Editing an antibody against a Spirurina U5 helicase

The target is a putative U5 small nuclear ribonucleoprotein helicase from Spirurina, possibly a single domain of it: MAHVCLEKVLWCLQATELGRIASHFYCTYETMQTYNQLLKATATEIDLFRIFSMSAEFKHIMVREEEKLELQKLAEHVPVPIKESLEESSAKVNVLLQAYISQLKLEGFALQSDMVFISQSAGRLFRALFEIVLWRGWAHLAQVCDFL

The starting antibody Fv, with heavy and light chains each numbered sequentially: VH: DVQLQESGPSLVKPSQTLSLTCSVTGDSVSSSKWSWIRKFPGNRLEYMGFVNYRGRALYNPSLKSRISITRDTSKNQYYLDLNSVTTEDTATYYCANTNKDYWGQGTLVTVSA VL: DIVLTQSPATLSVTPGNSVSLSCRASQSIDDNLHWYQQKSHESPRLLIKYATTLQSGIPSRFSGSGSGTDFTLSINSVETEDFGMYFCQQNQGLIYTFGGGTKLEIK

Structure prediction before any mutation:
Amino acid sequence: MAHVCLEKVLWCLQATELGRIASHFYCTYETMQTYNQLLKATATEIDLFRIFSMSAEFKHIMVREEEKLELQKLAEHVPVPIKESLEESSAKVNVLLQAYISQLKLEGFALQSDMVFISQSAGRLFRALFEIVLWRGWAHLAQVCDFL
Amino acid sequence: DVQLQESGPSLVKPSQTLSLTCSVTGDSVSSSKWSWIRKFPGNRLEYMGFVNYRGRALYNPSLKSRISITRDTSKNQYYLDLNSVTTEDTATYYCANTNKDYWGQGTLVTVSA
Amino acid sequence: DIVLTQSPATLSVTPGNSVSLSCRASQSIDDNLHWYQQKSHESPRLLIKYATTLQSGIPSRFSGSGSGTDFTLSINSVETEDFGMYFCQQNQGLIYTFGGGTKLEIK
């Protein structure tokens, strides 16, 4: 019997399935690779928000100097803790997503504009993230995602 | 700045429902994950459950559907109802938000005939 | 359910000496382990979050280490104010759990 390299076959199947999910939810392949690399069966809701905030669709969103104090104040009131430094762009995305879902009021107009942009993508990106969890067969993490 | 204050009876008879209120000031009950935790006389802590920012609640399985945690966002309060109590439910009850390290002062509830 | 097992149950120490408290999880929880102190008639106080991060306002004699299933809280040069109960707590699951606690008492 010819030996089939199971790892190479599984890697190719993973790339095809990630491509299918990306196409279905209109997500960049870069985002899907980020999710696939960072998701673990032991991920918590904190990890899910952090990983979502690293989506390639949000790479253009940067922390403005005048926003730092407002972001710090918002971070104190969001539902789920921010583990990353608030100097990081992904921390800003995380804070703004959470401000959106908990209806916190923003003062800065540019922050509001960034939050609106994030909110327009949030549903489909989270669904793509959820599909990866289902594809990987992580029953406990799937329950966490569904509860959120 | 943020304060959590438990209120409710200090004595409850067996088989009755224990009802507690947590009043929150300085933060919004609607924007976070708000919990009830109790400490038994032997210094064991038990996480009872929470209500989250969407108003969804999840409970410790050990409480076997005896527990209900709800909230009233207009009063900025959340509540614990524990049905069919026994003397085993005698404990100090805390409202808490462990993600932000907010704790009430605790209220001792004694279940006694 | 994720069970946290703390040892020892009681630890007697002379002030000035250093101690280590153990917490073991029944499954991997990565760094999702937190340490609390509770003195008599007080609410719990967070000491260490995410296994190793010292909470603001906590003295630097406290430190945490470990990941996965084995975690340690260390107290260098124990002071009289440090006596009391110590609990570990996990937030890996949706429902958090606490360890059984370690009582730190004067020798």

All structures and binding effects here are computed estimates that only experiments could confirm.

Round 1 pairs heavy S31D with light D30N. Heavy Ser31 hydrogen-bonds to the backbone of target His77, and light Asp30 to target Thr42. What the pair does, basically, is cut predicted binding sharply. The variant cannot be placed reliably on the target, so its contacts offer no explanation. The starting design remains the parent sequence, on which the next edits are made.

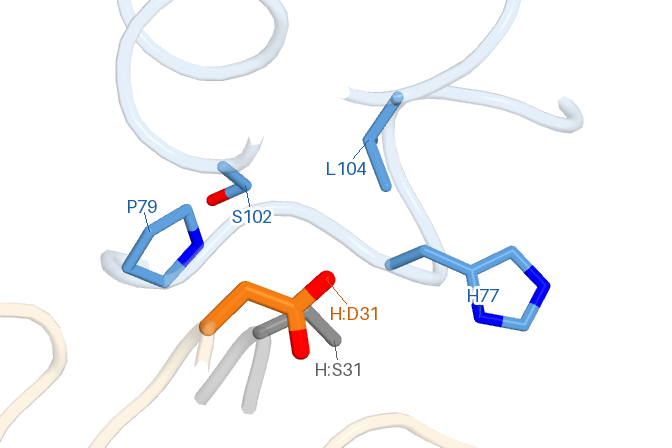
Heavy S31D near target His77, Pro79, Ser102 and Leu104, with the old side chain gray, the new one orange and target residues blue. In every panel, a dashed line is a polar contact in that particular model; only those that persist from model to model count as bonds in the text.

Round 2 tries heavy D27Y and Y53M. Heavy Asp27 hydrogen-bonds to target His77, while heavy Tyr53 rests against target Pro79 and Ile101. Against the parent sequence, predicted binding is a tie, and the edits are not kept. The new tyrosine lies against His77 and bonds to its backbone, and the methionine covers the same patch as the old ring, suggesting that nonpolar bulk is what counts there. Elsewhere, hydrogen bonds are both gained and lost.

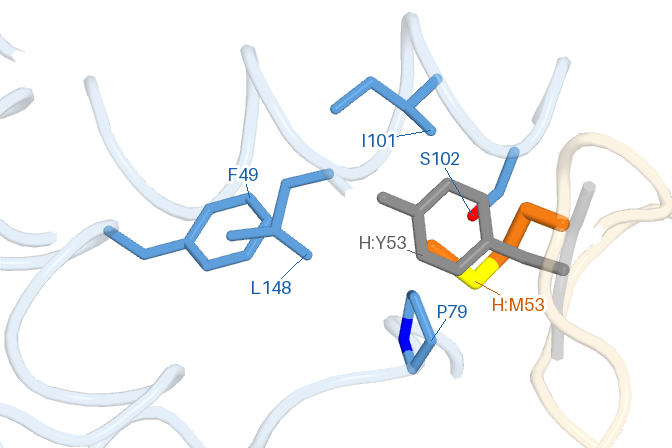
Heavy Y53M with target Phe49, Pro79, Ile101 and Leu148.

Round 3 combines heavy L58S and K100L. Heavy Leu58 sits against target Phe147, and heavy Lys100 lies along target His77, bonding to its backbone and that of Glu76. For this pair, predicted binding is much lower, and no dependable pose emerges. Serine offers little nonpolar surface and a leucine side chain cannot hydrogen-bond, so either edit could be responsible.

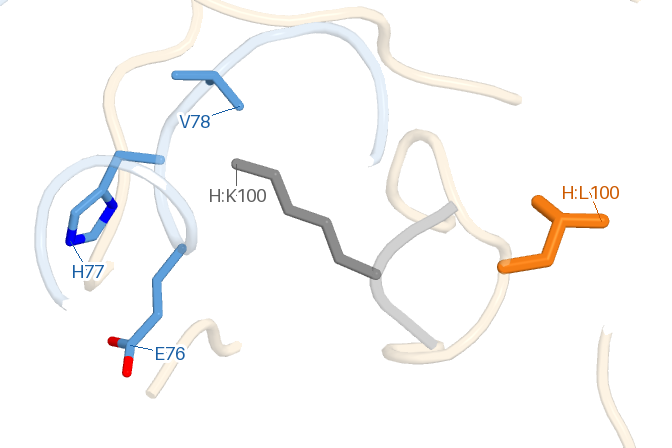
Heavy K100L, overlaid on the earlier design's pose, with target Glu76, His77 and Val78.

Round 4 makes heavy K33H and R54L. Heavy Lys33 forms a salt bridge with target Glu45, and heavy Arg54 bonds to the backbone of target Leu148. The effect is a steep fall in predicted binding, with the antibody's placement left uncertain. Histidine is mostly neutral and leucine is nonpolar, so losing positive charge at these contacts is a plausible cause.

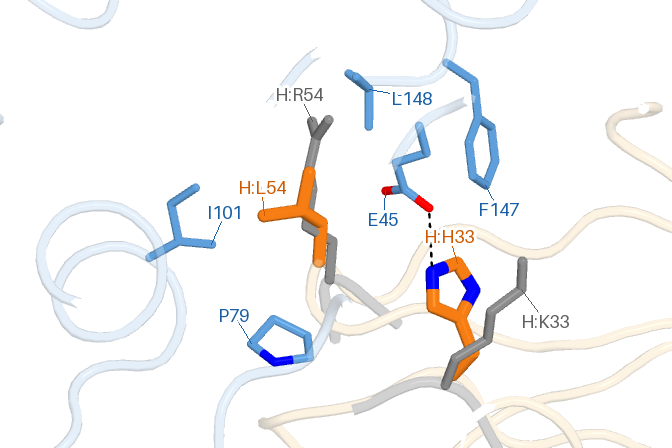
Heavy K33H and R54L with target Glu45, Phe147 and Leu148.

Round 5 brings heavy K100Y and light N91S. Heavy Lys100 bonds to the backbone of target Glu76 and His77, while light Asn91 only grazes target Thr44 and Ile46. In predicted binding, the advantage goes to the variant, which becomes the parent sequence. Heavy Tyr100 bonds to the backbone of target Val78 and leans on Pro81. Light Ser91 just reaches Thr44, and light Tyr50 loses its packing against Ile46. Aromatic rings sit well against proline, which may explain the gain, though the serine could contribute too.

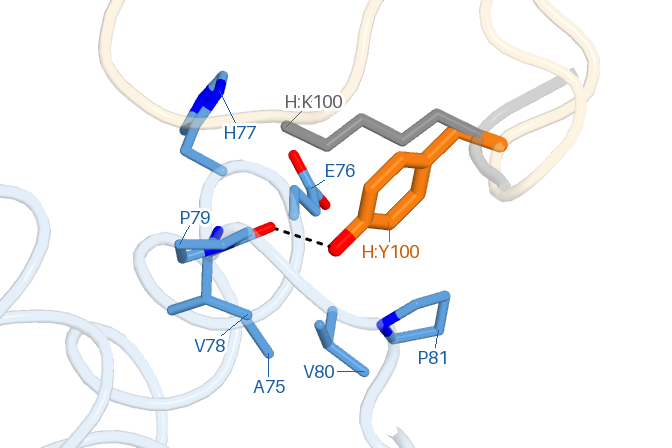
Heavy K100Y beside the target stretch from Ala75 to Pro81.

Round 6 tests heavy K33R and Y100V, changing the lysine paired with target Glu45 and the tyrosine that meets target Val78 and Pro81. For these edits, computed binding is far lower, and there is no trustworthy pose to inspect. Valine probably lacks the tyrosine's reach, and arginine, although still positive, may not fit where lysine does.

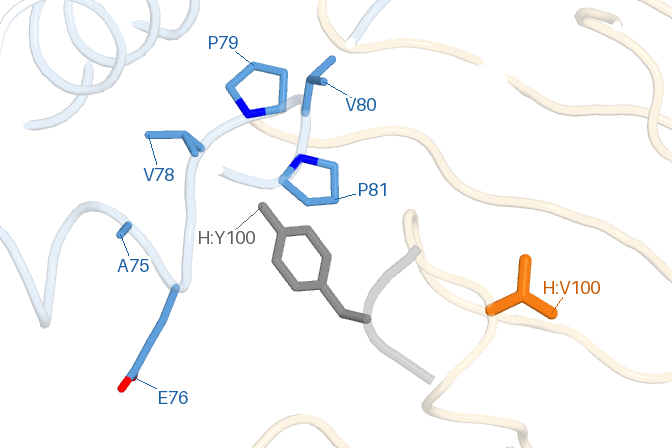
Heavy Y100V, overlaid on the earlier design's pose, with target Val78, Pro79 and Pro81.

Round 7 joins heavy S31E to light L94Y. In the parent sequence, heavy Ser31 skims target His77 to Pro79, Ser102 and Leu104, and light Leu94 presses against target Val144. What these edits do is greatly reduce predicted binding. The pose is unresolved, but together with round 1 this hints that an acid is unwelcome at heavy position 31. The bulkier tyrosine is an equally reasonable suspect.

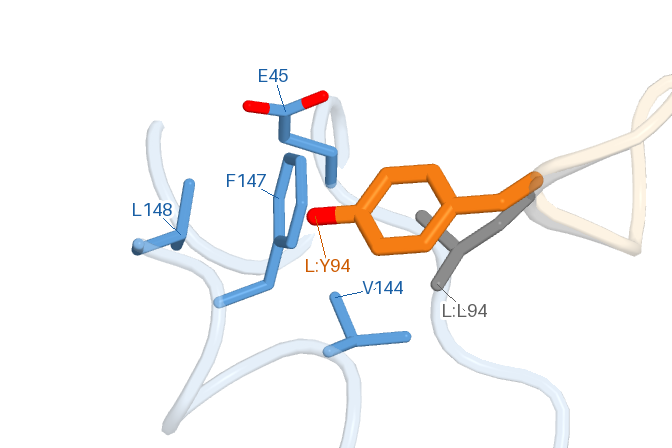
Light L94Y with target Glu45, Val144, Phe147 and Leu148.

Round 8 introduces heavy F50M and N52G, where both original side chains lie against target Phe147. The predicted advantage stays with the parent sequence. The methionine keeps that contact, but the glycine hardly reaches it, and the pose shifts. Despite some new packing elsewhere, heavy Arg56 and Tyr100 lose their bonds to the backbone of target Phe147 and Val78, and heavy Asn99 comes off target Pro81. Thinning the wall around Phe147 may let the antibody slide.

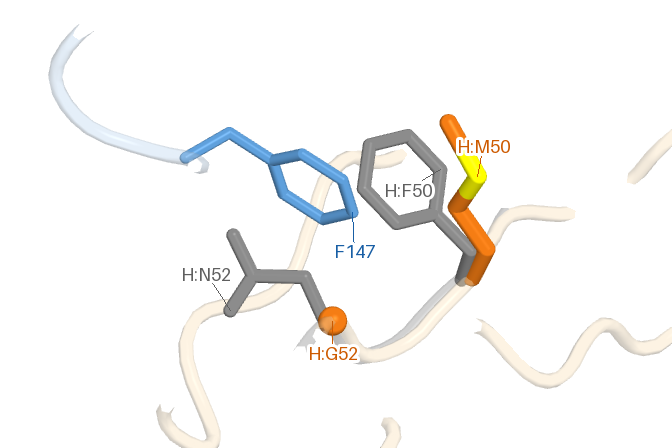
Heavy F50M and N52G around target Phe147, with the old binder overlaid on the new pose.

Round 9 makes heavy A57I and D101N. Heavy Ala57 only brushes target Phe147, and heavy Asp101 has no consistent target contact. For this pair, predicted binding is higher, and both edits join the parent sequence. The isoleucine still only brushes Phe147 and the asparagine finds no lasting partner on the target, so the contacts do not explain the gain.

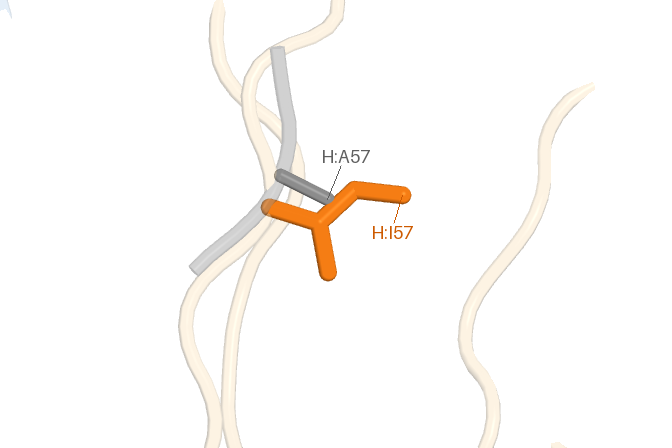
Heavy A57I, with no target residue near enough to draw.

Round 10 tries heavy D27S and Y100L. Heavy Asp27 bonds to target His77, and heavy Tyr100 engages target Val78 and Pro81. Basically, the edits take a large toll on predicted binding. Neither new residue keeps steady contact with the target, and a bond from heavy Ser32 to the backbone of target Pro79 disappears. As in rounds 3 and 6, an aliphatic residue at heavy position 100 accompanies a large loss, perhaps because its side chain cannot bond to the target backbone.

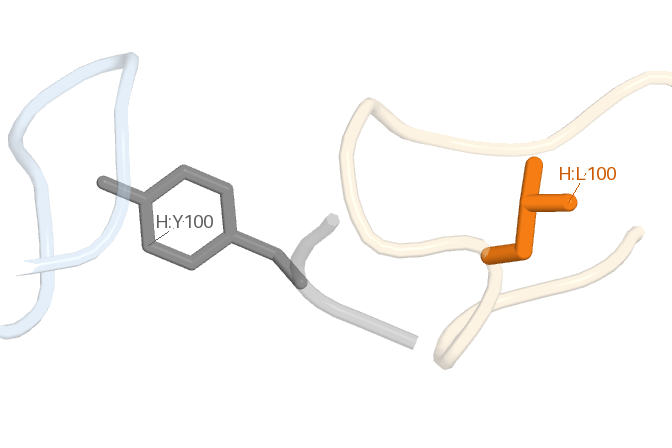
Heavy Y100L, with the old binder overlaid on the new pose and no target residue near enough to draw.

Round 11 pairs heavy D27Y with heavy S31T. The aspartate bonds to target His77, and the serine lightly touches target His77 to Pro79. Variant and parent sequence come out about level in predicted binding, so the parent stays. The tyrosine rests on His77 and bonds to the backbone of target Glu76, apparently a fair trade for the old bond, while the threonine stays peripheral. Heavy Tyr53 gains contact with target Val80, and heavy Ser32 loses its bond.

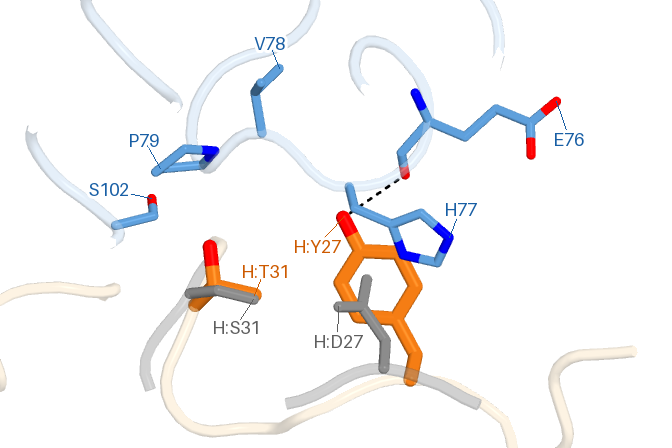
Heavy D27Y and S31T with target Glu76 to Pro79 and Ser102.

Round 12 combines heavy F50H and light D30T. Heavy Phe50 lies against target Phe147, and light Asp30 bonds to target Thr42. Here, modelled binding is much lower. The histidine still meets Phe147, but the threonine only grazes Thr42, and the heavy Ser32 bond is lost. A polar ring may be a poorer partner for phenylalanine, and the missing Thr42 bond may also matter, which would fit round 1.

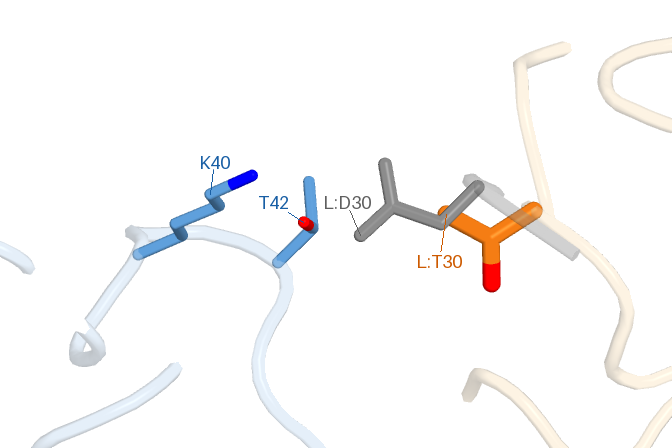
Light D30T with target Lys40 and Thr42.

Round 13 tests heavy Y53F and N99R. Heavy Tyr53 covers target Pro79 and Ile101, and heavy Asn99 sits against target Pro81. What this pair does is weaken predicted binding severely. The phenylalanine keeps the old packing, and the arginine contacts both prolines and bonds to the backbone of target Val78 and Pro79. However, heavy Tyr100 leaves Pro81 and gains a bond to the target His77 backbone, while heavy Asp27 and Ser32 lose their bonds. The long arginine may win its contacts by displacing its neighbors.

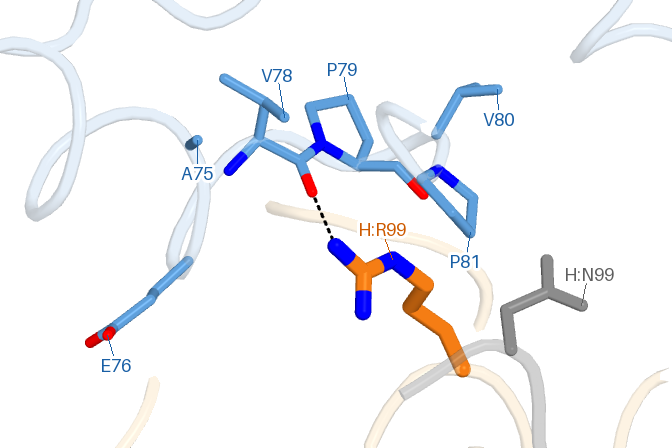
Heavy N99R with target Val78, Pro79, Val80 and Pro81.

Round 14 makes heavy Y102S and light L94Y. Heavy Tyr102 has a glancing contact with target Glu76, and light Leu94 rests on target Val144. The parent sequence holds a wide advantage in predicted binding. The serine has no stable contact, while the new tyrosine lies against target Gln143 and Val144 and bonds to their backbone. Heavy Tyr53 gains a bond to target Glu45, but the heavy Lys33 salt bridge to it is lost, as are the heavy Asp27 and Ser32 bonds. Read alongside round 7, this suggests that a large ring at light position 94 unsettles the wider interface.

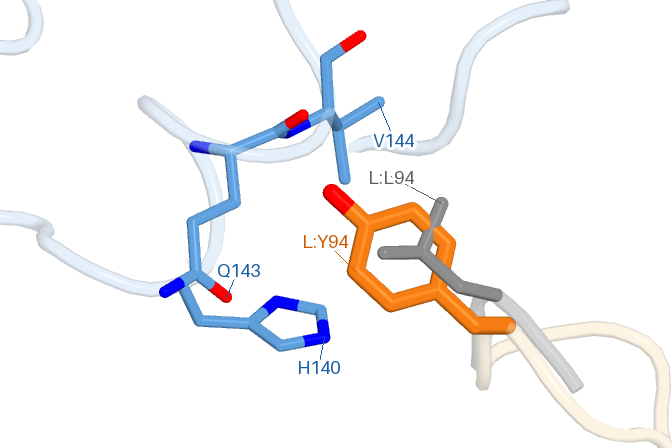
Light L94Y with target His140, Gln143 and Val144.

Round 15 brings heavy L58M and light S91D. Heavy Leu58 flanks target Phe147, and light Ser91 just reaches target Thr44. For these edits, predicted binding is lower. Both contacts persist and light Leu94 adds one with target Gln143, so the contacts leave the loss unexplained.

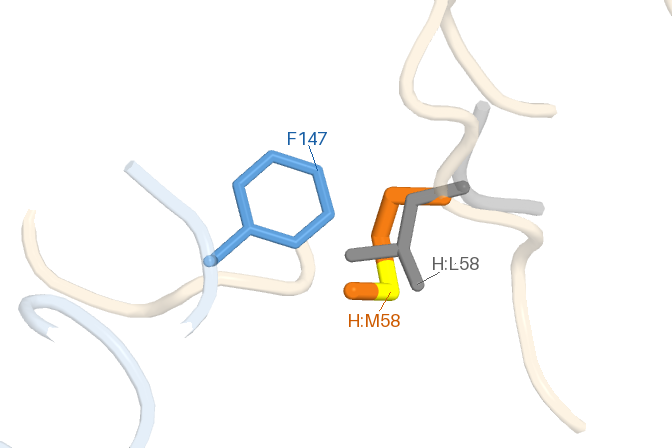
Heavy L58M beside target Phe147.

The best design is the one from round 9, carrying heavy A57I, K100Y and D101N with light N91S. It is predicted to bind far better than the start, with moderate confidence in the modelled interface.

Its sequence: VH: DVQLQESGPSLVKPSQTLSLTCSVTGDSVSSSKWSWIRKFPGNRLEYMGFVNYRGRILYNPSLKSRISITRDTSKNQYYLDLNSVTTEDTATYYCANTNYNYWGQGTLVTVSA VL: DIVLTQSPATLSVTPGNSVSLSCRASQSIDDNLHWYQQKSHESPRLLIKYATTLQSGIPSRFSGSGSGTDFTLSINSVETEDFGMYFCQQSQGLIYTFGGGTKLEIK

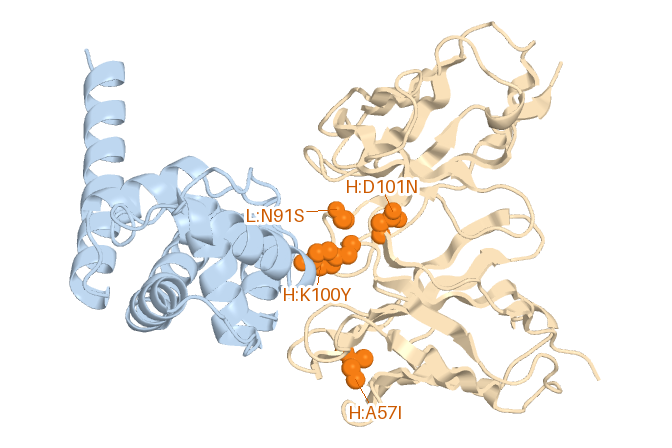
The final complex, with the target pale blue, the antibody pale orange and side chains that differ from the start as orange spheres.

Because every edit comes paired with another, preferences at single positions are inferences. Around target Phe147, the predictions favor a largely nonpolar wall of heavy Phe50 and Leu58, with heavy Arg54 and Arg56 bonding to the nearby backbone and light Leu94 against target Val144. Along the target stretch from His77 to Pro81, they favor a tyrosine at heavy position 100 that both packs and hydrogen-bonds, a compact heavy Asn99, and nonpolar bulk at heavy position 53. Either aspartate or tyrosine at heavy position 27 can engage His77. Heavy Ile57, heavy Asn101 and light Ser91 accompany the gains without a clear contact role.

The predictions also favor keeping the polar pairings: heavy Lys33 with target Glu45, light Asp31 with target Lys83, and light Asp30 and Gln92 with target Thr42. They lean against acids at heavy position 31, aliphatic residues at heavy position 100, smaller or more polar side chains around target Phe147, and bulky ones at heavy position 99 or light position 94, where new contacts seem to come at the expense of existing ones.